Minibinder variants against a Chloroflexota dephospho-CoA kinase

The target is dephospho-CoA kinase, the enzyme that completes coenzyme A synthesis, from an unclassified member of the Chloroflexota. The sequence used may cover only one domain of the protein.

Target sequence: MGQGRRMTAYVIGVTGQLGSGKSTVAMLLREFGATAIDADDVTRDVMQPGQPAFSAIHAQFGRDILAEDGTIDRAKLGQKVFGDPQALRRLEQIVWPHVIARVLDVRAGMFDDSVLAVEAIKLLEAPLRRVCDEIWVTVAPRETLVSRVTGRGMAAAEARMRLGTQMSEAEYRRFATTVIDNTGDEKQLRRQVEEAWRRSQDRVKRRVTG

Starting binder, 73 residues: LNEKMDKAIKNAEEAVFKKDEKKYKKYYKQFVDVYEEAENLGEEFSEETKERIANAFAVEHFFGGMYGVGKEK

The predicted pose of the binder on its target:
Amino acid sequence: MGQGRRMTAYVIGVTGQLGSGKSTVAMLLREFGATAIDADDVTRDVMQPGQPAFSAIHAQFGRDILAEDGTIDRAKLGQKVFGDPQALRRLEQIVWPHVIARVLDVRAGMFDDSVLAVEAIKLLEAPLRRVCDEIWVTVAPRETLVSRVTGRGMAAAEARMRLGTQMSEAEYRRFATTVIDNTGDEKQLRRQVEEAWRRSQDRVKRRVTG
Amino acid sequence: LNEKMDKAIKNAEEAVFKKDEKKYKKYYKQFVDVYEEAENLGEEFSEETKERIANAFAVEHFFGGMYGVGKEK
């Protein structure tokens, strides 16, 4: 009698440039049956009092980053890392292991025939990438990216500036196991995501039955 | 233009420290305006200034936006 396989949900990482539709793809995956996590939200959650990253952040940056209620004061911590890439890197190195632990905890509580979708803007830059079984990259032409975020109220110059600081589309594509082209309308996106989801589900089924 | 950008970033940084939302929004707008000016002139920022720009956005993203500017949700 062999040892039973532990529950290990299949992990799809979802990432892409600003305005490419990562959150829409994650929402569609949830509609198709995935559990979805926004790793950027988890990043902020693990920094709360009583969460594992809090004490290490406090130790690294000192007590003057705390608000009166004992939480991390965003403005004070922001000041410590604003304009200092090394300090931001140290903060990320404290926080990212706890984000990974949270994702792994969620995965461990799921059935082995299920899917965990993890959305993150810095997915490929972070160790979290290595947790993913598949990496889905959403893409769209640069002018479409700018148009979408300006339609949501961002100044066009700001959109171009932010896009200029991200990895290029070509760089994203090198990491992708699946490319989701979000150039068209929502119906076209939905059909594309559904087709890719079916292929992922086939891989999940083979993994479970094999 | 590097000096203008560096000044806008430093002023925004100080406004965050002082929790001055009005000044932060003002200097954030200057930050964006200086970038647009550089684009219109066909000029590039130094690598050092580009790194500061990237860091400013990375910090803002890490904290989920500051004072309602630059936020996706």
């Amino acid at each position: 009698m062999g040892q039973g396989r532990r529950m290990t949900a299949y992990v799809i990482g979802v990432t892409g440039q600003l305005g490419s539709g990562k959150s829409t793809v994650a929402m569609l995956l949830r509609e198709f049956g995935a559990t979805a996590i926004d790793a950027d939200d988890v990043t902020r959650d693990v920094m709360q009092p009583g969460q594992p990253a809090f004490s290490a952040i406090h130790a690294q940056f000192g007590r003057d980053i705390l608000a009166e209620d004992g939480t991390i004061d965003r403005a004070k911590l922001g000041q410590k890392v604003f304009g200092d890439p090394q300090a931001l890197r140290r903060l990320e190195q404290i926080v990212w292991p706890h984000v990974i632990a949270r994702v792994l905890d969620v995965r461990a509580g799921m059935f082995d025939d299920s899917v965990l979708a993890v959305e993150a803007i810095k997915l490929l830059e972070a160790p979290l990438r290595r947790v993913c079984d598949e990496i889905w990259v959403t893409v769209a032409p640069r002018e479409t990216l700018v148009s979408r975020v300006t339609g949501r109220g961002m100044a066009a110059a700001e959109a171009r500036m932010r896009l200029g600081t991200q990895m290029s589309e070509a760089e994203y594509r090198r990491f992708a196991t699946t490319v989701i082209d979000n150039t068209g309308d929502e119906k076209q996106l939905r059909r594309q995501v559904e087709e890719a989801w079916r292929r992922s589900q086939d891989r999940v089924k083979r993994r479970v039955t094999g | 233009l590097n000096e203008k950008m560096d000044k806008a970033i430093k002023n925004a940084e100080e406004a965050v420290f002082k929790k001055d939302e009005k000044k932060y929004k003002k200097y954030y707008k200057q930050f964006v305006d200086v970038y647009e000016e550089a684009e219109n002139l066909g000029e590039e920022f130094s690598e050092e200034t580009k790194e500061r720009i990237a860091n400013a956005f990375a910090v803002e993203h890490f904290f989920g936006g500051m004072y309602g500017v630059g936020k996706e949700k």

The site is mostly helical. One side, from target D73 to V95, offers hydrophobic residues such as L77, F82 and L91, with T43 and M47 nearby. The other, from target A157 to T165, sets M161 among the charged E158, R160 and R162. The binder meets the first side with helix 1, the second with helix 2, and both with helix 3. Nothing here was measured in a lab: the structures are computed, and each outcome is judged from the predicted interface.

1. The first candidate makes the change Y28F in binder helix 2, and it ranks better than the start. Y28 lies against target E158 and hydrogen bonds to both E158 and R162. Phenylalanine keeps the E158 packing without those bonds. Elsewhere, binder E36 gains a salt bridge to target R160, and the backbone of binder G70 loses its bond to target R162. The hydroxyl seems dispensable, perhaps because its bonds do not repay the cost of taking it out of water. Y28F is carried forward.

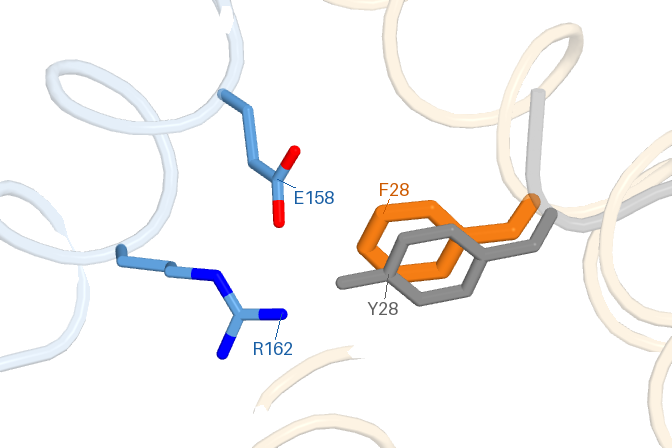
Binder Y28F beside target E158 and R162, with the old side chain in gray, the new one in orange and target residues in blue. Dashes in these pictures mark polar contacts in a single prediction; the discussion ignores those that don't recur across predictions.

2. With I9F+V69G, predicted binding is reduced. In binder helix 1, I9 rests on target F82, whereas the larger F9 finds no stable contact. In the binder's tail, V69 only grazes target R162, and glycine gives up even that. Binder K71 gains a salt bridge to target D38 but also comes near the like charge of target R44. Lost F82 packing is a plausible cause, though the two changes cannot be separated. Neither is kept.

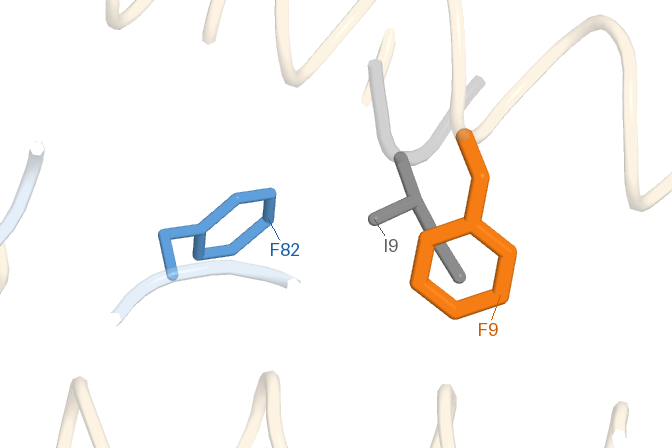
Binder I9F next to target F82.

3. F57L, in binder helix 3, improves predicted binding. Leucine touches the same target residues as phenylalanine, M161, R162 and T165, and binder F28 now reaches target M161 as well. A smaller hydrophobic side chain may let its neighbors settle more closely around that methionine. The best design so far becomes Y28F+F57L.

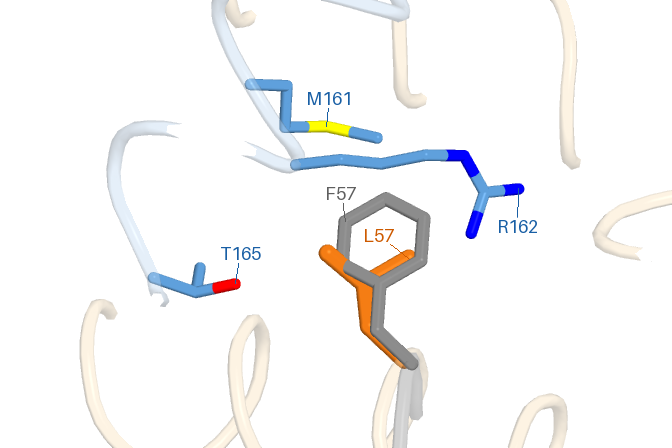
Binder F57L with target M161, R162 and T165.

4. The candidate with F63Q ranks far worse. At the end of binder helix 3, the F63 ring lies against target R74, L77 and G78. Glutamine preserves the backbone hydrogen bond to R74 but none of this packing. Binder H61 also loses its packing with target D40 and its backbone bond to target R44, which suggests that the ring helps seat this whole turn of helix. F63 stays.

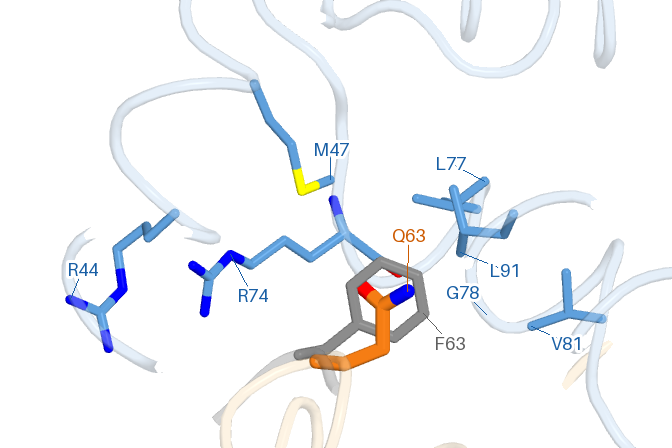
Binder F63Q among target R44, M47, R74, L77, G78, V81 and L91.

5. V32Y, in binder helix 2, sharply reduces predicted binding. Valine sits against target A157 and E158, and tyrosine extends that reach to A155 and M161. However, binder F28, E39 and A54 lose their packing with target E158, R160 and T165, respectively. The bulky ring probably makes room for itself at the expense of the surrounding interface, so valine is retained.

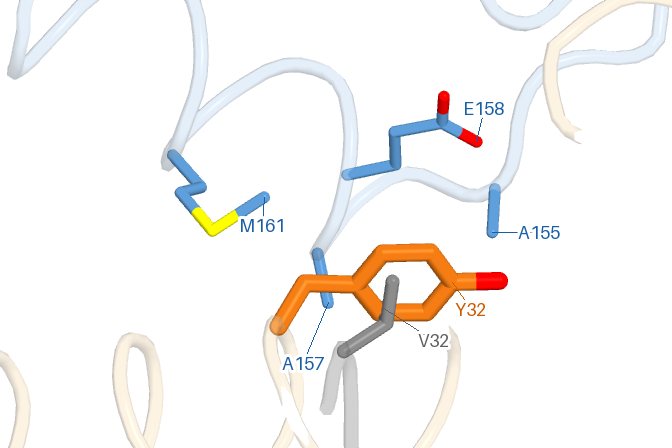
Binder V32Y facing target A155, A157, E158 and M161.

6. Changing the binder's last residue, K73H, leaves predicted binding essentially unchanged. Lysine and histidine each just brush target R152, and no other contact shifts. That fits a loosely held chain end whose side chain contributes little. The change is not adopted.

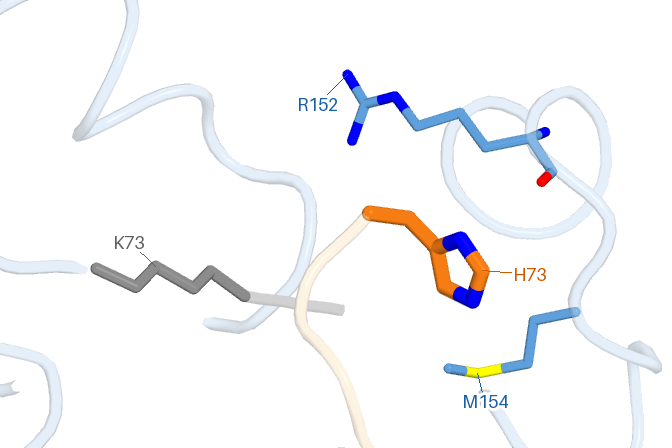
Binder K73H near target R152 and M154, with the old binder laid onto the new pose.

7. F63N ranks far below the best design so far. Asparagine still touches target R74, but it loses L77, G78 and the backbone bond to R74. Binder V59 and F62 pick up contacts with target G78 and R74, while binder H61 suffers the same losses as with glutamine. Both polar amides fare badly, so this spot appears to need a large nonpolar side chain, and phenylalanine remains.

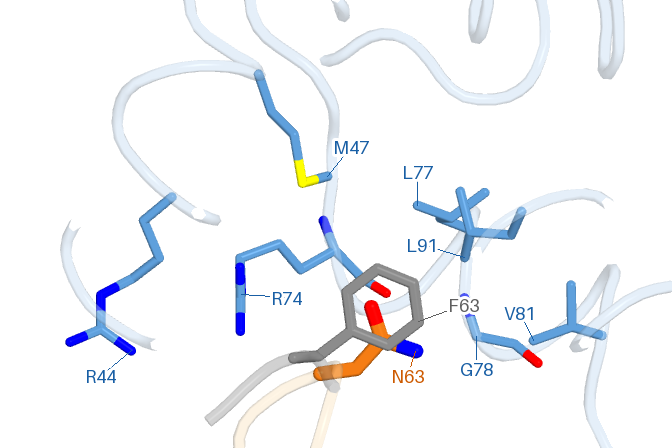
Binder F63N surrounded by target R44, M47, R74, L77, G78, V81 and L91.

8. Predicted binding is reduced by H61F, in binder helix 3. Histidine hydrogen bonds to target D40 and fits against D40, I121 and K122. Phenylalanine keeps the D40 and I121 packing and the backbone bond to target R44, but it loses K122 and cannot hydrogen bond to the aspartate. Leaving that carboxylate beside a nonpolar ring is the likely cost. H61 is kept.

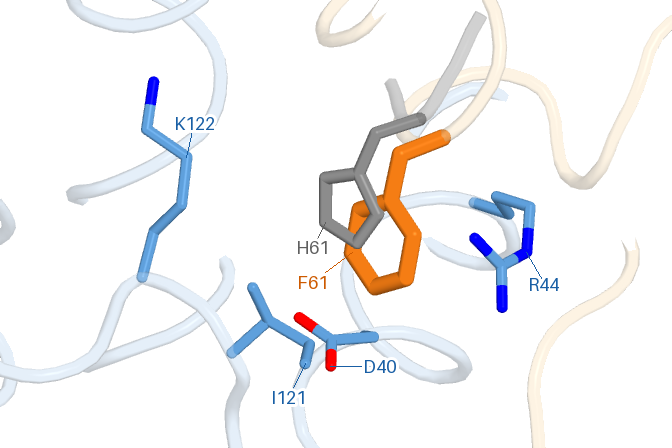
Binder H61F with target D40, R44, I121 and K122.

9. E51K reverses a charge early in binder helix 3 and ranks about the same. Glutamate leans on target P85, which lysine hardly reaches, and binder N55 loses its packing and hydrogen bond with target G83. These contacts with the target loop seem to carry little weight. The design keeps E51.

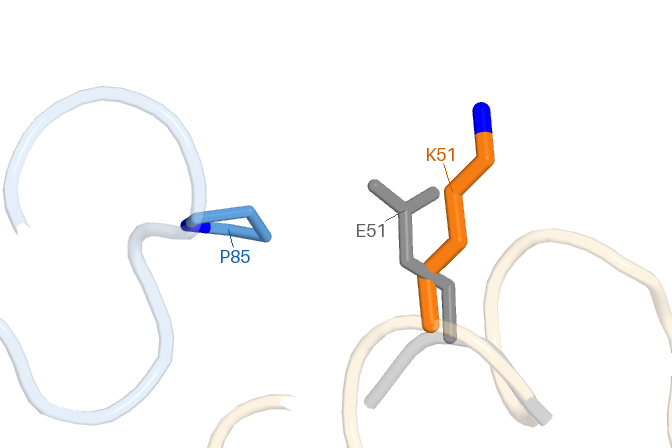
Binder E51K beside target P85.

10. Adding a hydroxyl with F62Y makes the candidate rank worse. Binder F62 occupies a largely hydrophobic pocket formed by target T43, M47, L88, L91, E92 and V95. Tyrosine gains a hydrogen bond to E92 but no longer touches M47, L91 or V95. The ring probably shifts to satisfy its hydroxyl, and the new bond does not appear to make up for the lost packing. The change is dropped.

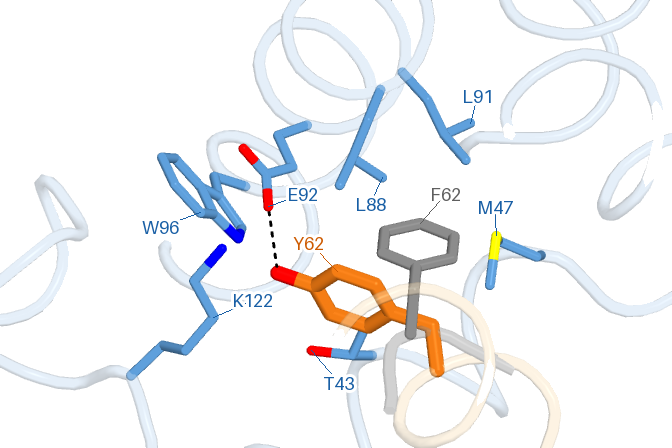
Binder F62Y among target T43, M47, L88, L91, E92, W96 and K122.

11. With F31M, in binder helix 2, predicted binding is improved. Both side chains rest against target M161 and nothing else shifts, so the contacts do not explain the result. One possibility is that flexible methionine adapts to this surface more easily than a rigid ring. The best design so far is now Y28F+F31M+F57L.

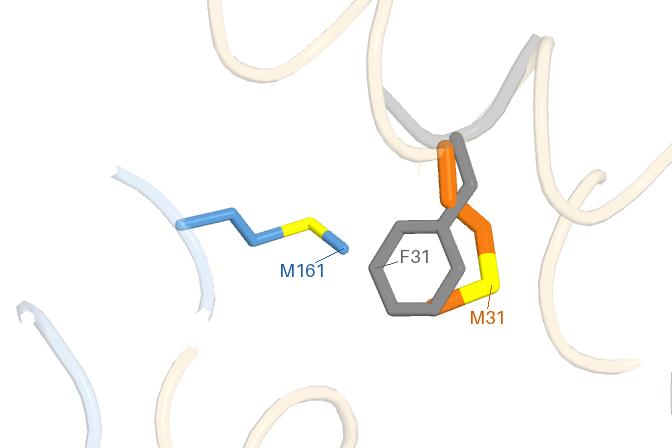
Binder F31M against target M161.

12. L57Q+F62V, both in binder helix 3, ranks far worse. Q57 still touches target R162 and forms a hydrogen bond to T165, but it gives up leucine's packing with M161 and T165. V62 loses the hydrophobic pocket and is left with a glancing contact to target R44. Binder M31 also comes away from target M161. Both sides of the site lose nonpolar contact at once, so this candidate alone cannot apportion the damage. Neither change is carried forward.

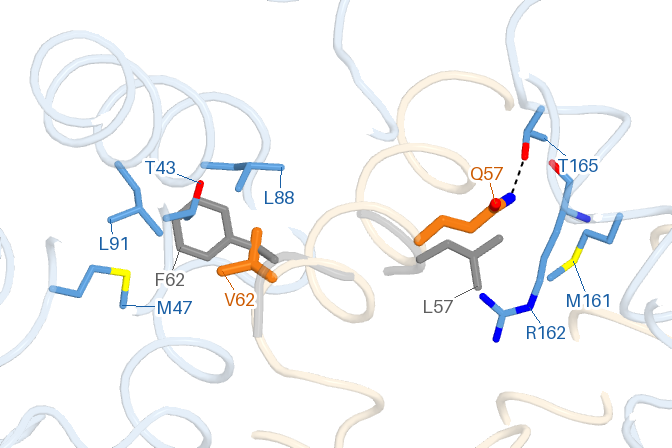
Binder L57Q+F62V with target T43, M47, L88, L91, M161, R162 and T165.

13. E13V, in binder helix 1, makes no clear difference to the ranking. Valine lies against target F82 just as glutamate does, and the other contacts hold. Glutamate presumably meets the ring through the carbon part of its side chain, with little role for the charge. E13 stays.

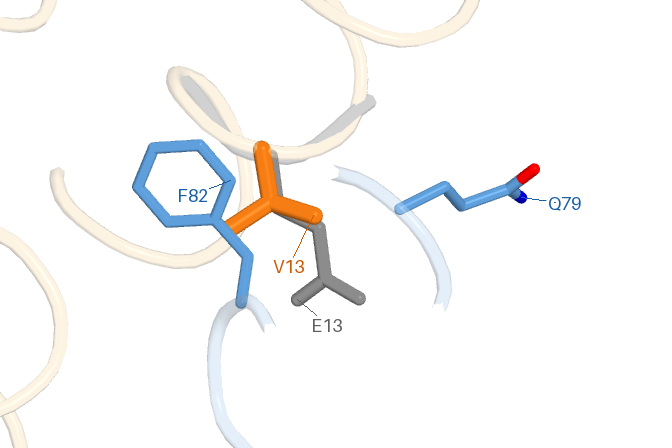
Binder E13V near target Q79 and F82.

14. M66F+Y67F, in the loop after binder helix 3, ranks better. M66 has no lasting contact with the target, whereas F66 settles against target F82. Y67 skims target A75, and F67 has no consistent partner. Binder F17, H61 and F62 gain contacts with target K76, K122 and L88, respectively, while binder A56 leaves target F82 and binder N55 loses its bond to target G83. The new aromatic pairing is an appealing explanation, but neither change is tested alone. Both join the best design so far.

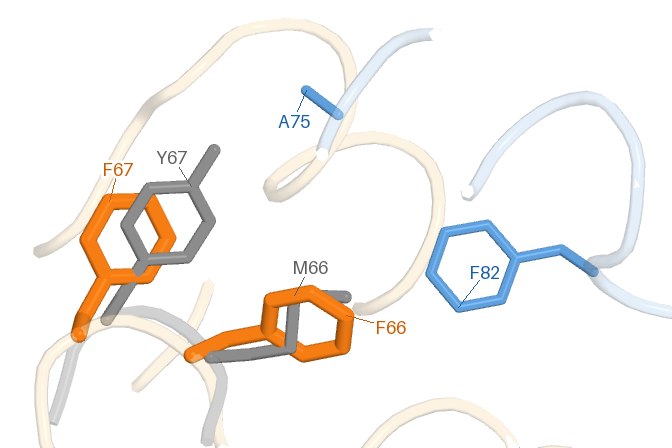
Binder M66F+Y67F beside target A75 and F82.

15. Predicted binding is about unchanged with E13M. Methionine maintains the contact with target F82. Binder N55 regains its hydrogen bond to the backbone of target G83, and binder A56 returns to target F82. Restoring these contacts brings no evident benefit, which suggests they are minor, and the change is set aside.

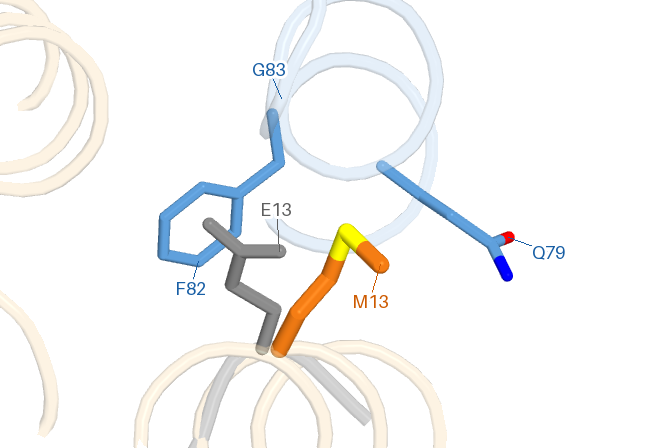
Binder E13M with target Q79, F82 and G83.

16. F62V on its own ranks worse. Valine keeps the backbone hydrogen bond to target R44 but loses the ring's contacts with T43, M47, L88, L91, E92 and V95, apparently being too short to fill the pocket. New contacts from binder helix 1 to target Q79 and F82 do not compensate. The drop is smaller than for L57Q+F62V, hinting that L57Q does harm of its own, although the two backgrounds differ. F62 is retained.

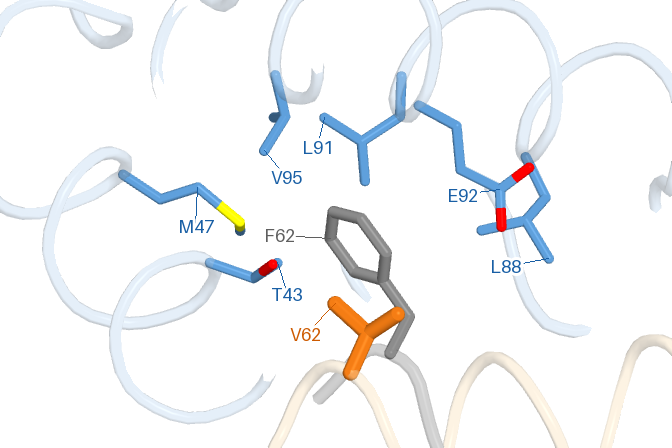
Binder F62V among target T43, M47, L88, L91, E92 and V95.

17. E39P, late in binder helix 2, reduces predicted binding. Glutamate lies along target R160 and forms a salt bridge with it. Proline does neither, and binder Y35 loses its contact with R160 too. Because proline lacks the backbone NH needed for a helical hydrogen bond, the cost could come from a distorted helix as well as from the missing charge. The design keeps E39.

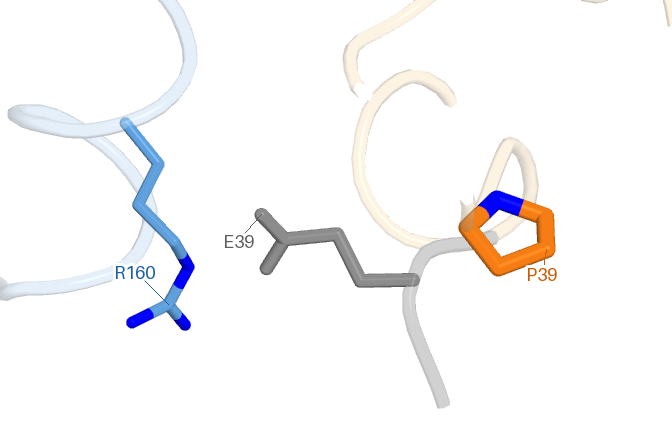
Binder E39P next to target R160.

18. E13Y ranks about level with the best design so far. Tyrosine touches target F82, as glutamate does. Binder N55 recovers its bond to the backbone of target G83, while binder F62 loses touch with target L88. With acidic, branched, flexible and aromatic side chains all faring alike, binder position 13 looks tolerant. The change is not taken up.

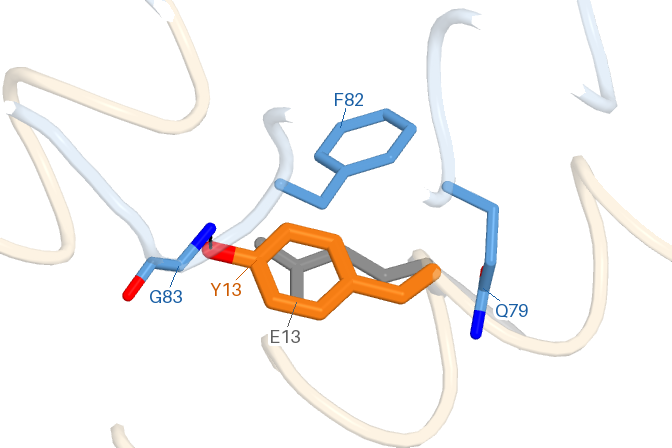
Binder E13Y alongside target Q79, F82 and G83.

The best design overall is candidate 14, which carries Y28F+F31M+F57L+M66F+Y67F. It ranks far better than the start, and its interface is predicted with confidence.

Final sequence: LNEKMDKAIKNAEEAVFKKDEKKYKKYFKQMVDVYEEAENLGEEFSEETKERIANALAVEHFFGGFFGVGKEK

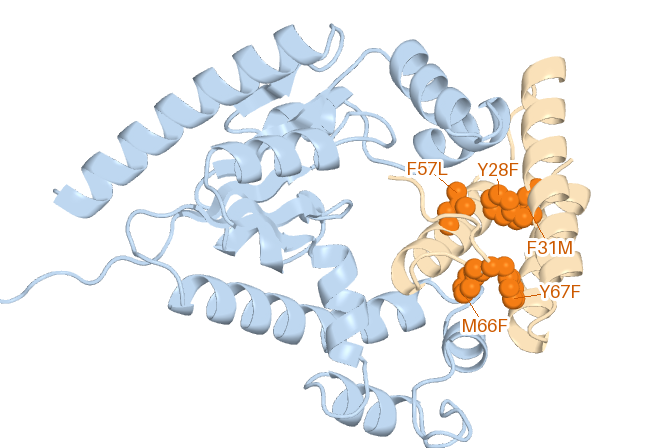
The whole final complex, with the target in pale blue, the binder in pale orange and the side chains that differ from the start as orange spheres.

For this target, the predictions favor a binder anchored by the end of helix 3. Phenylalanine at binder position 62 fills the pocket around target M47, L91 and V95, and phenylalanine at 63 covers target R74, L77 and G78. Beside them, binder position 61 does better with histidine, which can hydrogen bond to target D40, than with a nonpolar ring. In the following loop, phenylalanines at binder 66 and 67 are favored as a pair, with the first meeting target F82.

Around target M161, the predictions favor nonpolar side chains without excess bulk: binder F28, M31 and L57, with a small residue such as valine at 32. Binder E36 and E39 complement target R160, and binder E60 pairs with target R162, though of these glutamates only E39 is varied here. Binder positions 13, 51 and 73 tolerate the changes tried and seem to offer little gain.

The changes to avoid, by these predictions, are a polar amide at binder 63, a short or hydroxyl-bearing side chain at 62, a large ring at 32, loss of the hydrogen-bonding side chain at 61 and proline at 39. I9F, V69G and L57Q are also suspect, but each appears only alongside another change.